The target here is a HIT domain-containing protein from bacteria, a member of a family named for its histidine triad motif. The sequence used, which may be one domain of the full protein, is: MKDCIFCRIIKGEIPKQFDFESDVLVVFPDINPSADIHLLIVPKQHIEAIESIEKEHARLLFEVYQTVSSLVAKNNLKDNFYRVVVNGGKAQHVPHLHFHLLGGQWKKMV

The binder is a minibinder of 94 residues, and its starting sequence is: SEEQRESLLAFFKFLAEHEYENIEEALKDLLQYIGWAGAYDTYERFEEPLESGRISEEILREVLEELVEEYPGDEEIEAAKDAALEALVRLLRQ

Backbone model:
């Protein structure tokens, strides 16, 4: 059993308010946002990286993208800009698979 | 940002209160947090010492002080940092 800081957040050991929670994933804001909307969609199961995905994760992955769809609607991103990103290799600093939803105006300067 | 501030405070409290089995476990959490927080200069400078465990109280202090640089005069963050450092040093000396 590998504990990482996202596992600790999911277990409630490091407090974090979730924007959404299901039986298989949580959603919360990134602490270092790169866009107006920057949400992390994080599987509750510790899967180290995108290349660690197996056939047994098919339902989880479907739920990830269903959750993206709901968040796009909730945050009014359909007629705006959004991206879904998975960082791998040296771009991944927490070894727990997570998906970024980035949306709205990039670094809106007001 | 306020989100980043609240996260740092929660993390320092976790570091101070969690019963780690050894210093290596705590250093893994610390390095992961540094990377997630986007403190990439700190990450690059301390990645090797933190991963290898070739660290001292002075290195730990420097790392934690760099994390709080964006919150000058913040007594709550400073107190949480001090508690986290004290806990890490106790663990290091085991």
């Amino acid at each position: 059993m590998k504990d990482c800081i996202f596992c600790r957040i999911i277990k409630g050991e490091i407090p974090k308010q979730f924007d959404f929670e299901s039986d298989v994933l949580v959603v919360f804001p990134d602490i270092n946002p790169s866009a107006d909307i920057h949400l992390l969609i994080v599987p509750k199961q510790h899967i180290e990286a995108i290349e660690s995905i197996e056939k047994e994760h098919a339902r989880l992955l479907f739920e990830v993208y269903q959750t993206v769809s709901s968040l796009v609607a909730k945050n009014n991103l359909k007629d705006n800009f959004y991206r879904v990103v998975v960082n791998g290799g040296k771009a991944q600093h927490v070894p727990h698979l997570h998906f970024h939803l980035l949306g709205g105006q990039w670094k809106k300067m007001v | 940002s306020e989100e980043q501030r609240e996260s740092l405070l929660a993390f320092f409290k976790f570091l101070a209160e969690h019963e780690y089995e050894n210093i290596e476990e705590a250093l893994k959490d610390l390095l992961q947090y540094i990377g997630w927080a986007g403190a990439y200069d700190t990450y690059e400078r301390f990645e090797e010492p933190l991963e290898s465990g070739r660290i001292s109280e002075e290195i730990l202090r420097e790392v934690l002080e760099e994390l709080v640089e964006e919150y000058p005069g913040d007594e709550e963050i400073e107190a949480a940092k001090d508690a986290a450092l004290e806990a890490l040093v106790r663990l290091l000396r085991q």

All the structures and outcomes described below come from a model's predictions; none has been measured in an experiment.

The site on the target combines three kinds of surface. A short helix offers Ile5, Phe6, Arg8 and Ile9, and strands add Phe28, Pro29 and Leu40. Around them run loops containing Asp3, Cys4, Glu13, Ile14, Pro15, Lys16, Asp30, Ile31, Asn32, His93, Val94 and Pro95. Much of this is greasy, with charged residues such as Lys16, Arg8 and Asp3 among the oily ones.

The starting binder meets it with three helices. From helix 1, Glu3 forms a salt bridge with the target's Lys16, Ser7 rests on Ile31, and Phe14 covers Arg8, Glu13 and Ile14. From helix 2 come Asp29, Gln32, Tyr33 and Trp36, and from helix 3, Tyr40 and Tyr43 both lie against His93. Each round changes two or three binder residues at once and compares the result with the incumbent, the best design so far.

Round 1 makes three edits to the starting design: Phe14 to Tyr, Gly35 to His and Trp36 to Tyr. Phe14 covers the target's Arg8, Glu13 and Ile14; Gly35 only grazes His93; Trp36 touches Ile5, Phe6, Ile9, Phe28, Ile31 and Leu40. The trio is predicted to diminish binding severely, so the incumbent stays. Tyr14 and His35 gain hydrogen bonds to Arg8 and His93, but Tyr36 keeps only Ile9 and Phe28, and the binder shifts on the target. A likely reason is that the smaller, more polar Tyr36 fills the oily patch less well, though the three edits cannot be separated.

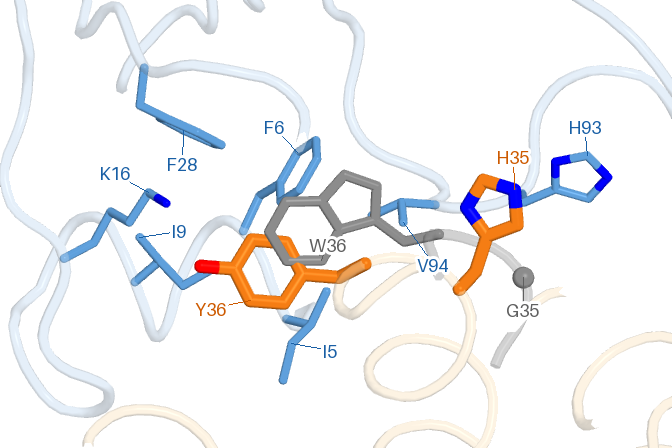
Trp36 to Tyr and Gly35 to His, with the old side chains in gray, the new ones in orange and the target's residues, including Ile9, Phe28 and His93, in blue. Each close-up shows one of several predicted models, with close polar atoms joined by dashes; some don't hold up in repeat predictions, and the text doesn't count them.

Round 2 pairs Trp36 to Met with Glu48 to Ala, again on the starting design. Trp36 has the six contacts just listed, while Glu48, on helix 3, has no lasting contact with the target. This version is expected to be a far weaker binder, and the starting design remains the incumbent. The model finds no placement it trusts, so there are no new contacts to read. Met is smaller than Trp and not aromatic, which may matter here.

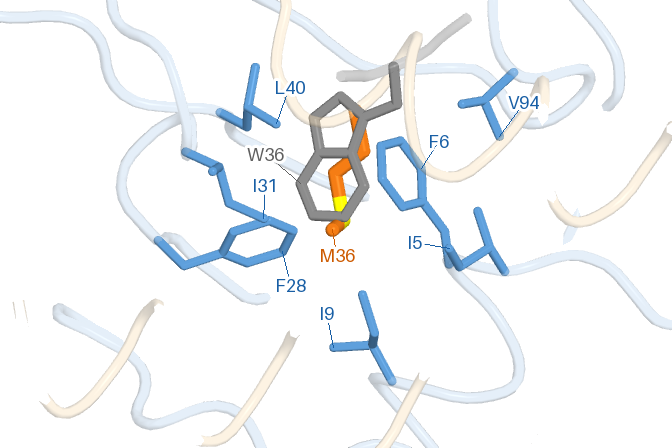
Trp36 to Met, shown beside the target's Ile5, Phe6, Ile9, Phe28, Ile31, Leu40 and Val94.

Round 3 works on helix 1, with Glu3 to Met, Ser7 to Thr and Phe11 to Arg. Glu3 bridges to the target's Lys16 and lies on Pro29 and Ile31, Ser7 rests on Ile31, and Phe11 lightly brushes Ile5 and Ile14. Together the edits are predicted to destabilize the complex badly, and none is kept. Once more the predicted placement is unreliable. The combination removes a negative charge facing Lys16 and puts a positive one near two isoleucines, either of which could plausibly hurt.

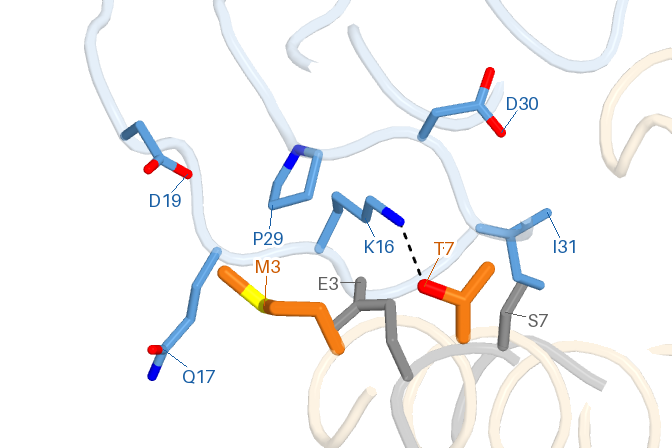
Glu3 to Met and Ser7 to Thr, near the target's Lys16, Pro29, Asp30 and Ile31.

Round 4 turns three helix 2 residues into leucine: Asp29, Ile34 and Trp36. Asp29 has a salt bridge with the target's Arg8 and also touches Ile5, Ile34 has no steady contact, and Trp36 spans its six-residue patch. The result is expected to be a weaker binder than the incumbent, and the edits are dropped. Leu29 now touches Cys4, Ile5 and Arg8, and the binder's Glu25 picks up a salt bridge with Arg8. But Leu36 reaches only Phe6, and Glu3 loses its bridge to Lys16. The shrunken contact at position 36 probably contributes, since Leu is much smaller than Trp.

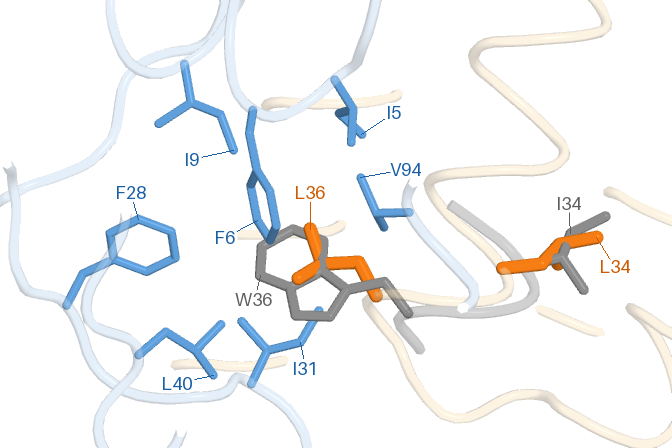
Trp36 to Leu and Ile34 to Leu, with the target's Ile5, Phe6, Ile9, Phe28, Ile31, Leu40 and Val94.

Round 5 repeats Trp36 to Met, this time alongside Glu70 to Gln. Glu70 lies in a loop with no steady target contact, so Trp36 is the only edited residue that touches the target. Binding is predicted to fall steeply, and the incumbent is unchanged. As in round 2, no dependable placement emerges. Two different partners have now accompanied the same Met36 and the same large loss, which makes the lost aromatic bulk a reasonable suspect.

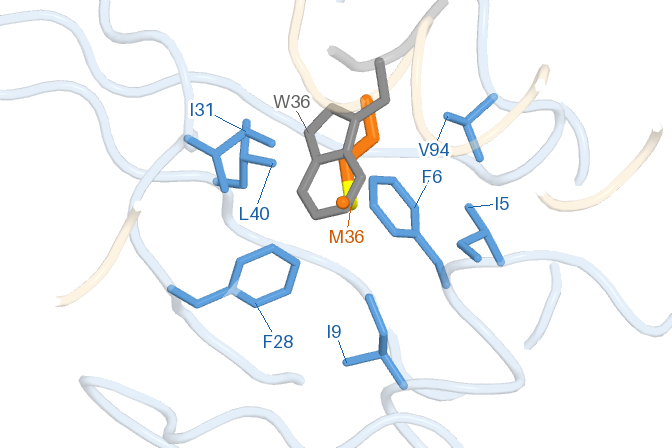
Trp36 to Met again, with the target's Ile5, Phe6, Ile9, Phe28, Ile31, Leu40 and Val94.

Round 6 combines Ser7 to Arg, His18 to Gln and Gly38 to Leu. Ser7 rests on the target's Ile31, His18 lies at the fringe of Arg8 and Glu13, and Gly38 just reaches Asn32. The model predicts a heavily destabilized complex, so all three edits are set aside. It offers no trustworthy placement either. One possible factor is that Arg7 brings a positive charge towards Lys16, which is also positive.

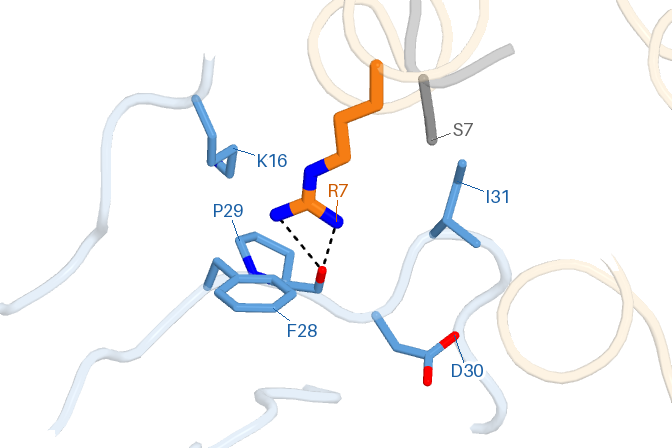
Ser7 to Arg, near the target's Lys16, Phe28, Pro29, Asp30 and Ile31.

Round 7 makes two small edits, Ser7 to Thr and Ala37 to Ser. Ser7 touches the target's Ile31, and Ala37 skims Ile31 and Asn32. This pair is predicted to boost binding, and both edits are carried forward in a new incumbent. Thr7 stays on Ile31 and adds a hydrogen bond to Lys16, while Ser37 sits much as Ala37 did. Tyr33 loses its contact with Ile5. The new hydrogen bond, along with Thr's extra methyl group, may account for the gain, but the two edits were not tested apart.

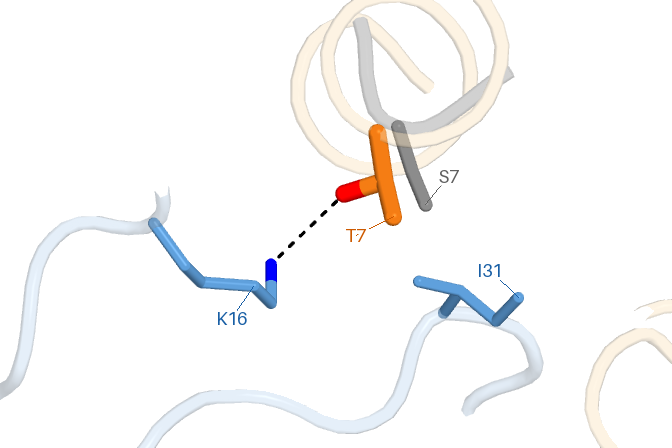
Ser7 to Thr, beside the target's Lys16 and Ile31.

Round 8 builds on that design with Tyr20 to Phe, Asp29 to Leu and Tyr33 to Phe. Tyr20 lightly meets the target's Arg8, Asp29 bridges to Arg8 and touches Ile5, and Tyr33 rests on Ile31. The new version is expected to be a stronger binder, and it becomes the incumbent with all three edits. Leu29 moves to Asp3 and Cys4, Phe33 touches both Ile5 and Ile31, and Phe20 has no steady contact. Elsewhere, Phe11 reaches Ile5, and Glu25 takes up a salt bridge with Arg8. Less polar side chains probably suit the oily part of this surface, though the credit belongs to the trio.

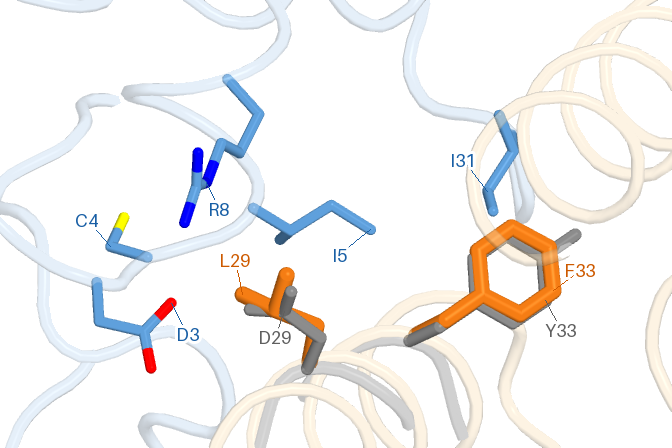
Asp29 to Leu and Tyr33 to Phe, with the target's Asp3, Cys4, Ile5, Arg8 and Ile31.

Round 9 returns to helix 1 with Glu3 to Met, Thr7 to Ala and Phe12 to Gln. Glu3 bridges to the target's Lys16 and touches Pro29 and Ile31; Thr7 hydrogen-bonds to Lys16 and rests on Ile31; Phe12 has no steady contact. The edits are predicted to diminish binding, and the incumbent holds. Met3 touches Pro29 and Pro33, Ala7 keeps only Ile31, and Trp36 lets go of Lys16 and Val94. Losing both polar partners of Lys16 is a likely cause.

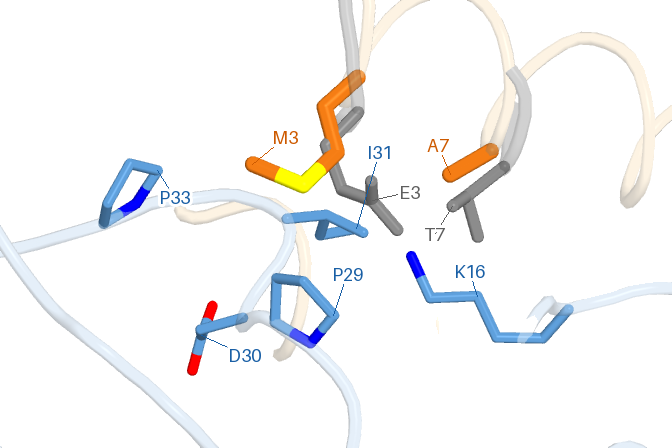
Glu3 to Met and Thr7 to Ala, near the target's Lys16, Pro29, Asp30, Ile31 and Pro33.

Round 10 tries Glu3 to Leu, Phe14 to His and Gln32 to Ser. Glu3 has its bridge to the target's Lys16, Phe14 covers Arg8, Glu13 and Ile14, and Gln32 touches Ile5 and Pro95 while hydrogen-bonding to the backbone of Ile5. The complex is predicted to be strongly destabilized, and nothing carries over. Leu3 touches only Pro29. His14 keeps its neighbors and gains a hydrogen bond to Arg8, and Ser32 keeps the bond to Ile5's backbone but loses Pro95. The missing charge opposite Lys16 may be part of the cost.

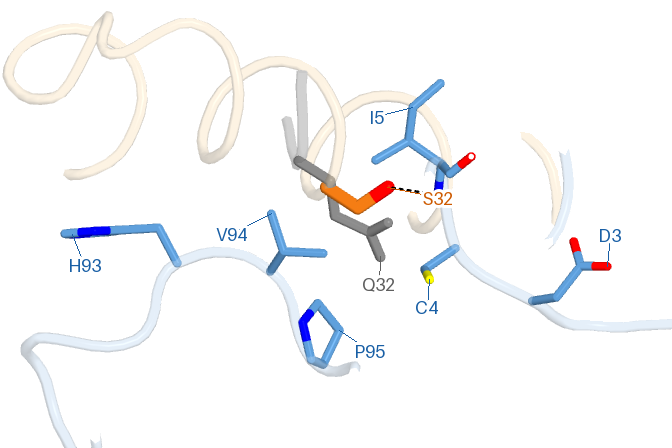
Gln32 to Ser, with the target's Asp3, Cys4, Ile5, His93, Val94 and Pro95.

Round 11 swaps Glu25 to Gln and Lys28 to Arg. Glu25 has a salt bridge with the target's Arg8 but sits uncomfortably near the like-charged Asp3, and Lys28 just reaches Asp3. Predicted binding is essentially unchanged, and the incumbent stays. Gln25 now hydrogen-bonds to Asp3, and Arg28 forms a salt bridge with it. These gains plausibly offset the lost bridge to Arg8.

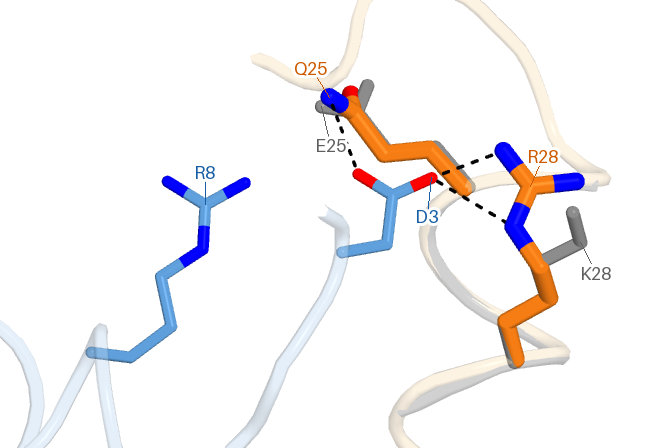
Glu25 to Gln and Lys28 to Arg, beside the target's Asp3 and Arg8.

Round 12 puts Trp36 to Met into the current incumbent, together with Ser37 to Ala. Trp36 here touches the target's Ile5, Phe6, Ile9, Lys16, Phe28, Ile31, Leu40 and Val94, while Ser37 lies at the edge of Ile31 and Asn32. The pair is expected to be a weaker binder, so Trp36 and Ser37 remain. Met36 keeps just Ile5, Phe6 and Ile9. Ala37 settles on Ile31, and its backbone hydrogen-bonds to Asn32. Met's smaller reach likely outweighs that gain.

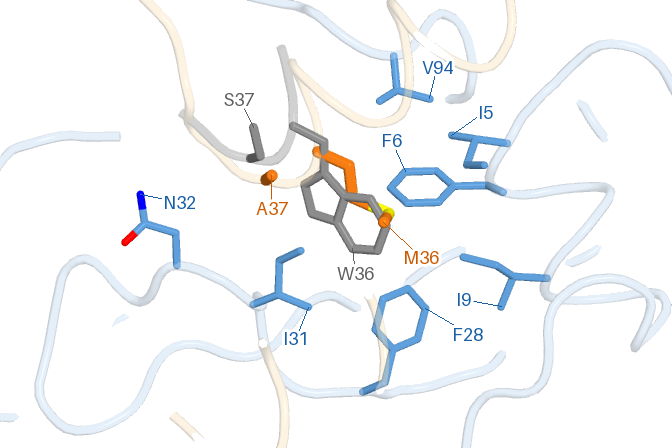
Trp36 to Met and Ser37 to Ala, near the target's Ile5, Phe6, Ile9, Phe28, Ile31, Asn32 and Val94.

Round 13 introduces Thr7 to Asp, Phe11 to Tyr and Gly38 to Asn. Thr7 hydrogen-bonds to the target's Lys16 and touches Ile31, Phe11 lies on Ile5 and Ile14, and Gly38 makes slight contact with Asn32. A much weaker binder is expected, and the incumbent survives. Yet Asp7 gains a salt bridge with Lys16, and Asn38 hydrogen-bonds to Asp30 and to the backbone of Asn32. Against this, Tyr11 drops Ile14, and Trp36 loses Lys16 and Leu40. The contacts do not explain so large a drop.

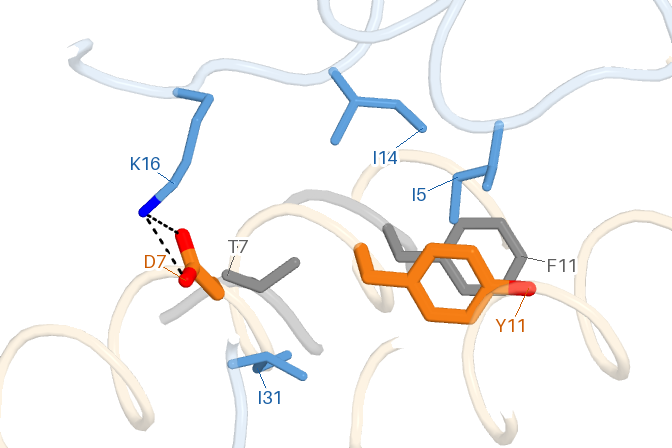
Thr7 to Asp and Phe11 to Tyr, with the target's Ile5, Ile14, Lys16 and Ile31.

Round 14 takes up Glu3 to Met and Thr7 to Ala again, now without the Phe12 edit of round 9. The starting contacts are the same: both residues engage the target's Lys16, and both touch Ile31. The pair is predicted to diminish binding, so the incumbent stands. Met3 keeps only Pro29 and Ala7 only Ile31, while Trp36 loses Ile5 and Lys16. The Phe12 edit is therefore not needed for a loss, and giving up the polar contacts to Lys16 remains a fair explanation.

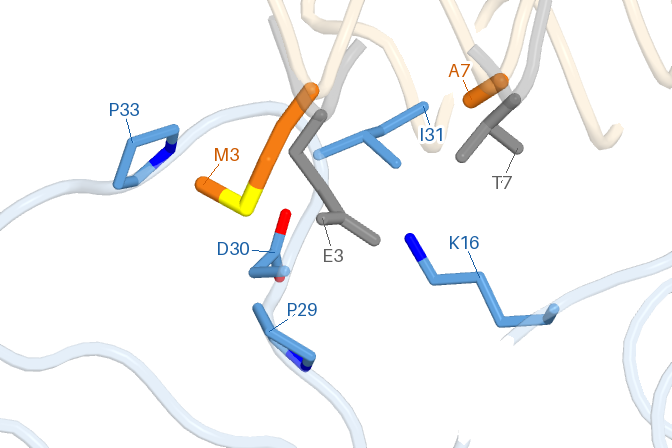
Glu3 to Met and Thr7 to Ala, with the target's Lys16, Pro29, Asp30, Ile31 and Pro33.

Round 15 brings in Glu3 to Tyr, Phe14 to Trp and Gln32 to Val. Their present roles are the Lys16 salt bridge, the cover over the target's Arg8, Glu13 and Ile14, and the hydrogen bond to Ile5's backbone. The model predicts a dramatic loss of binding, and the edits are rejected. Tyr3 hydrogen-bonds to Lys16 and to the backbone of Pro29, and Trp14 adds a hydrogen bond to Glu13. Val32, however, touches only Val94 and Pro95, and Glu25 loses its bridge to Arg8. Val cannot replace Gln's side-chain hydrogen bond, which may be one cause among several.

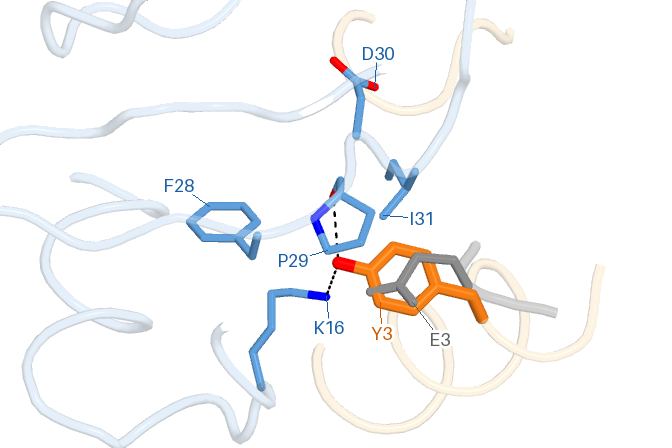
Glu3 to Tyr, near the target's Lys16, Phe28, Pro29, Asp30 and Ile31.

Round 16 tests Thr7 to Gln with His18 to Trp. Thr7 engages the target's Lys16 and Ile31, and His18 lightly touches Arg8 and Glu13. Predicted binding is about level with the incumbent, which is retained. Gln7 keeps the hydrogen bond to Lys16 and the contact with Ile31, and adds a hydrogen bond to the backbone of Pro15; Trp18 lies on Glu13. Gln is polar and uncharged like Thr, which may be why it is tolerated.

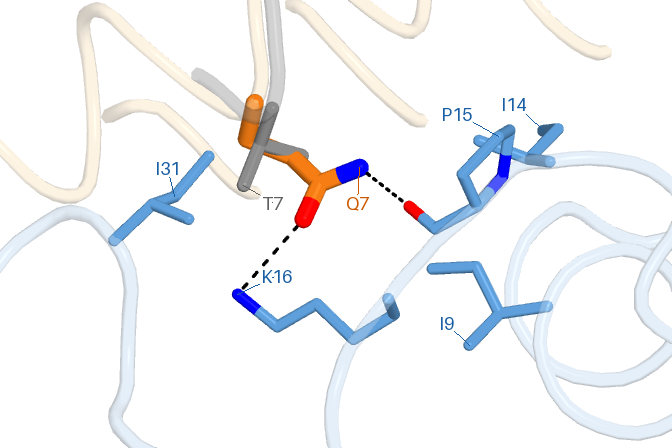
Thr7 to Gln, with the target's Ile9, Ile14, Pro15, Lys16 and Ile31.

Round 17 joins Leu29 to Lys with Tyr43 to Phe. Leu29 touches the target's Asp3 and Cys4, and Tyr43 lies against His93. The double edit is predicted to destabilize the complex greatly, leaving the incumbent in place. No reliable placement is found, so the contacts cannot say why, or which edit matters more.

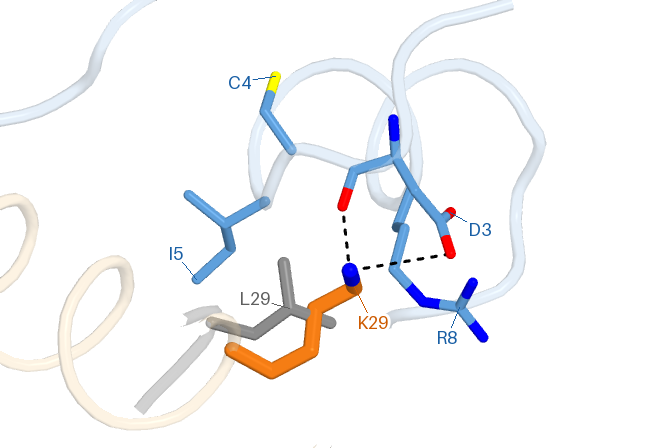
Leu29 to Lys, beside the target's Asp3, Cys4, Ile5 and Arg8.

Round 18 makes the edits Thr7 to Arg, Ala10 to Leu and Phe33 to Tyr. Thr7 engages the target's Lys16 and Ile31, Ala10 sits lightly by Ile14 and Pro15, and Phe33 covers Ile5 and Ile31. Binding is predicted to collapse relative to the incumbent, and the edits are discarded. Again the model has no placement it trusts. Arg7 facing the like-charged Lys16 is a plausible problem; Tyr33 was already present in earlier incumbents.

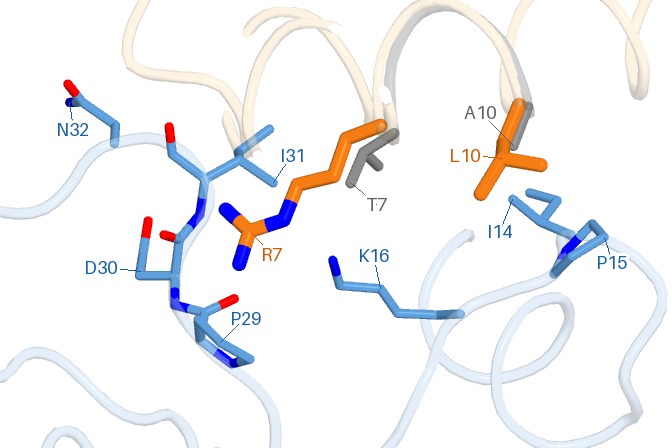
Thr7 to Arg and Ala10 to Leu, laid onto the earlier design's pose, near the target's Ile14, Pro15, Lys16, Pro29, Asp30, Ile31 and Asn32.

The best design is thus the one from round 8, which differs from the start by Ser7 to Thr, Tyr20 to Phe, Asp29 to Leu, Tyr33 to Phe and Ala37 to Ser. Its sequence is: SEEQRETLLAFFKFLAEHEFENIEEALKLLLQFIGWSGAYDTYERFEEPLESGRISEEILREVLEELVEEYPGDEEIEAAKDAALEALVRLLRQ

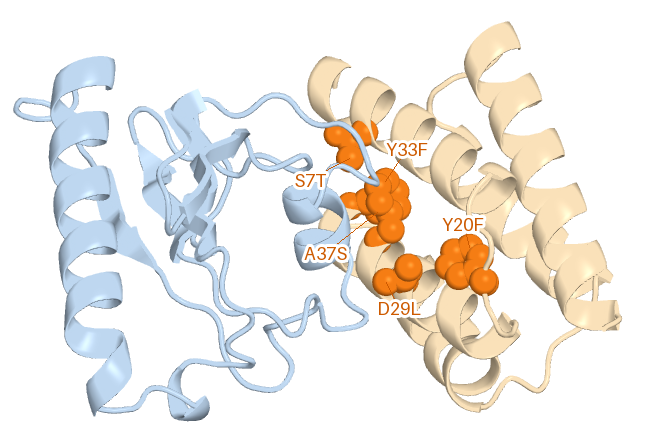
The whole final complex, with the target in pale blue, the binder in pale orange and the side chains that differ from the start as orange spheres.

What does this target want from a binder? The predictions favor a large aromatic at position 36, over the oily patch from Ile5 to Leu40: Tyr, Leu and Met all accompany losses there. They favor a negative charge at position 3, opposite Lys16, since Met, Leu and Tyr all appear in weaker designs. At position 7 they favor a small or medium polar, uncharged residue: Thr and Gln do well, while Ala, Asp and Arg each come with a loss. Near Ile5 and Ile31, Phe33 belongs to the best design. Leu29 does too, and Lys there appears only in a poor one. Phe14 and Gln32 are best kept, as every replacement tried sits in a much weaker combination. Positions 25 and 28 look more forgiving when changed together. The things to avoid are shrinking residue 36, stripping away the partners of Lys16, and placing positive charge beside it. Because every round mixed edits, these remain predicted preferences rather than proven rules for single residues.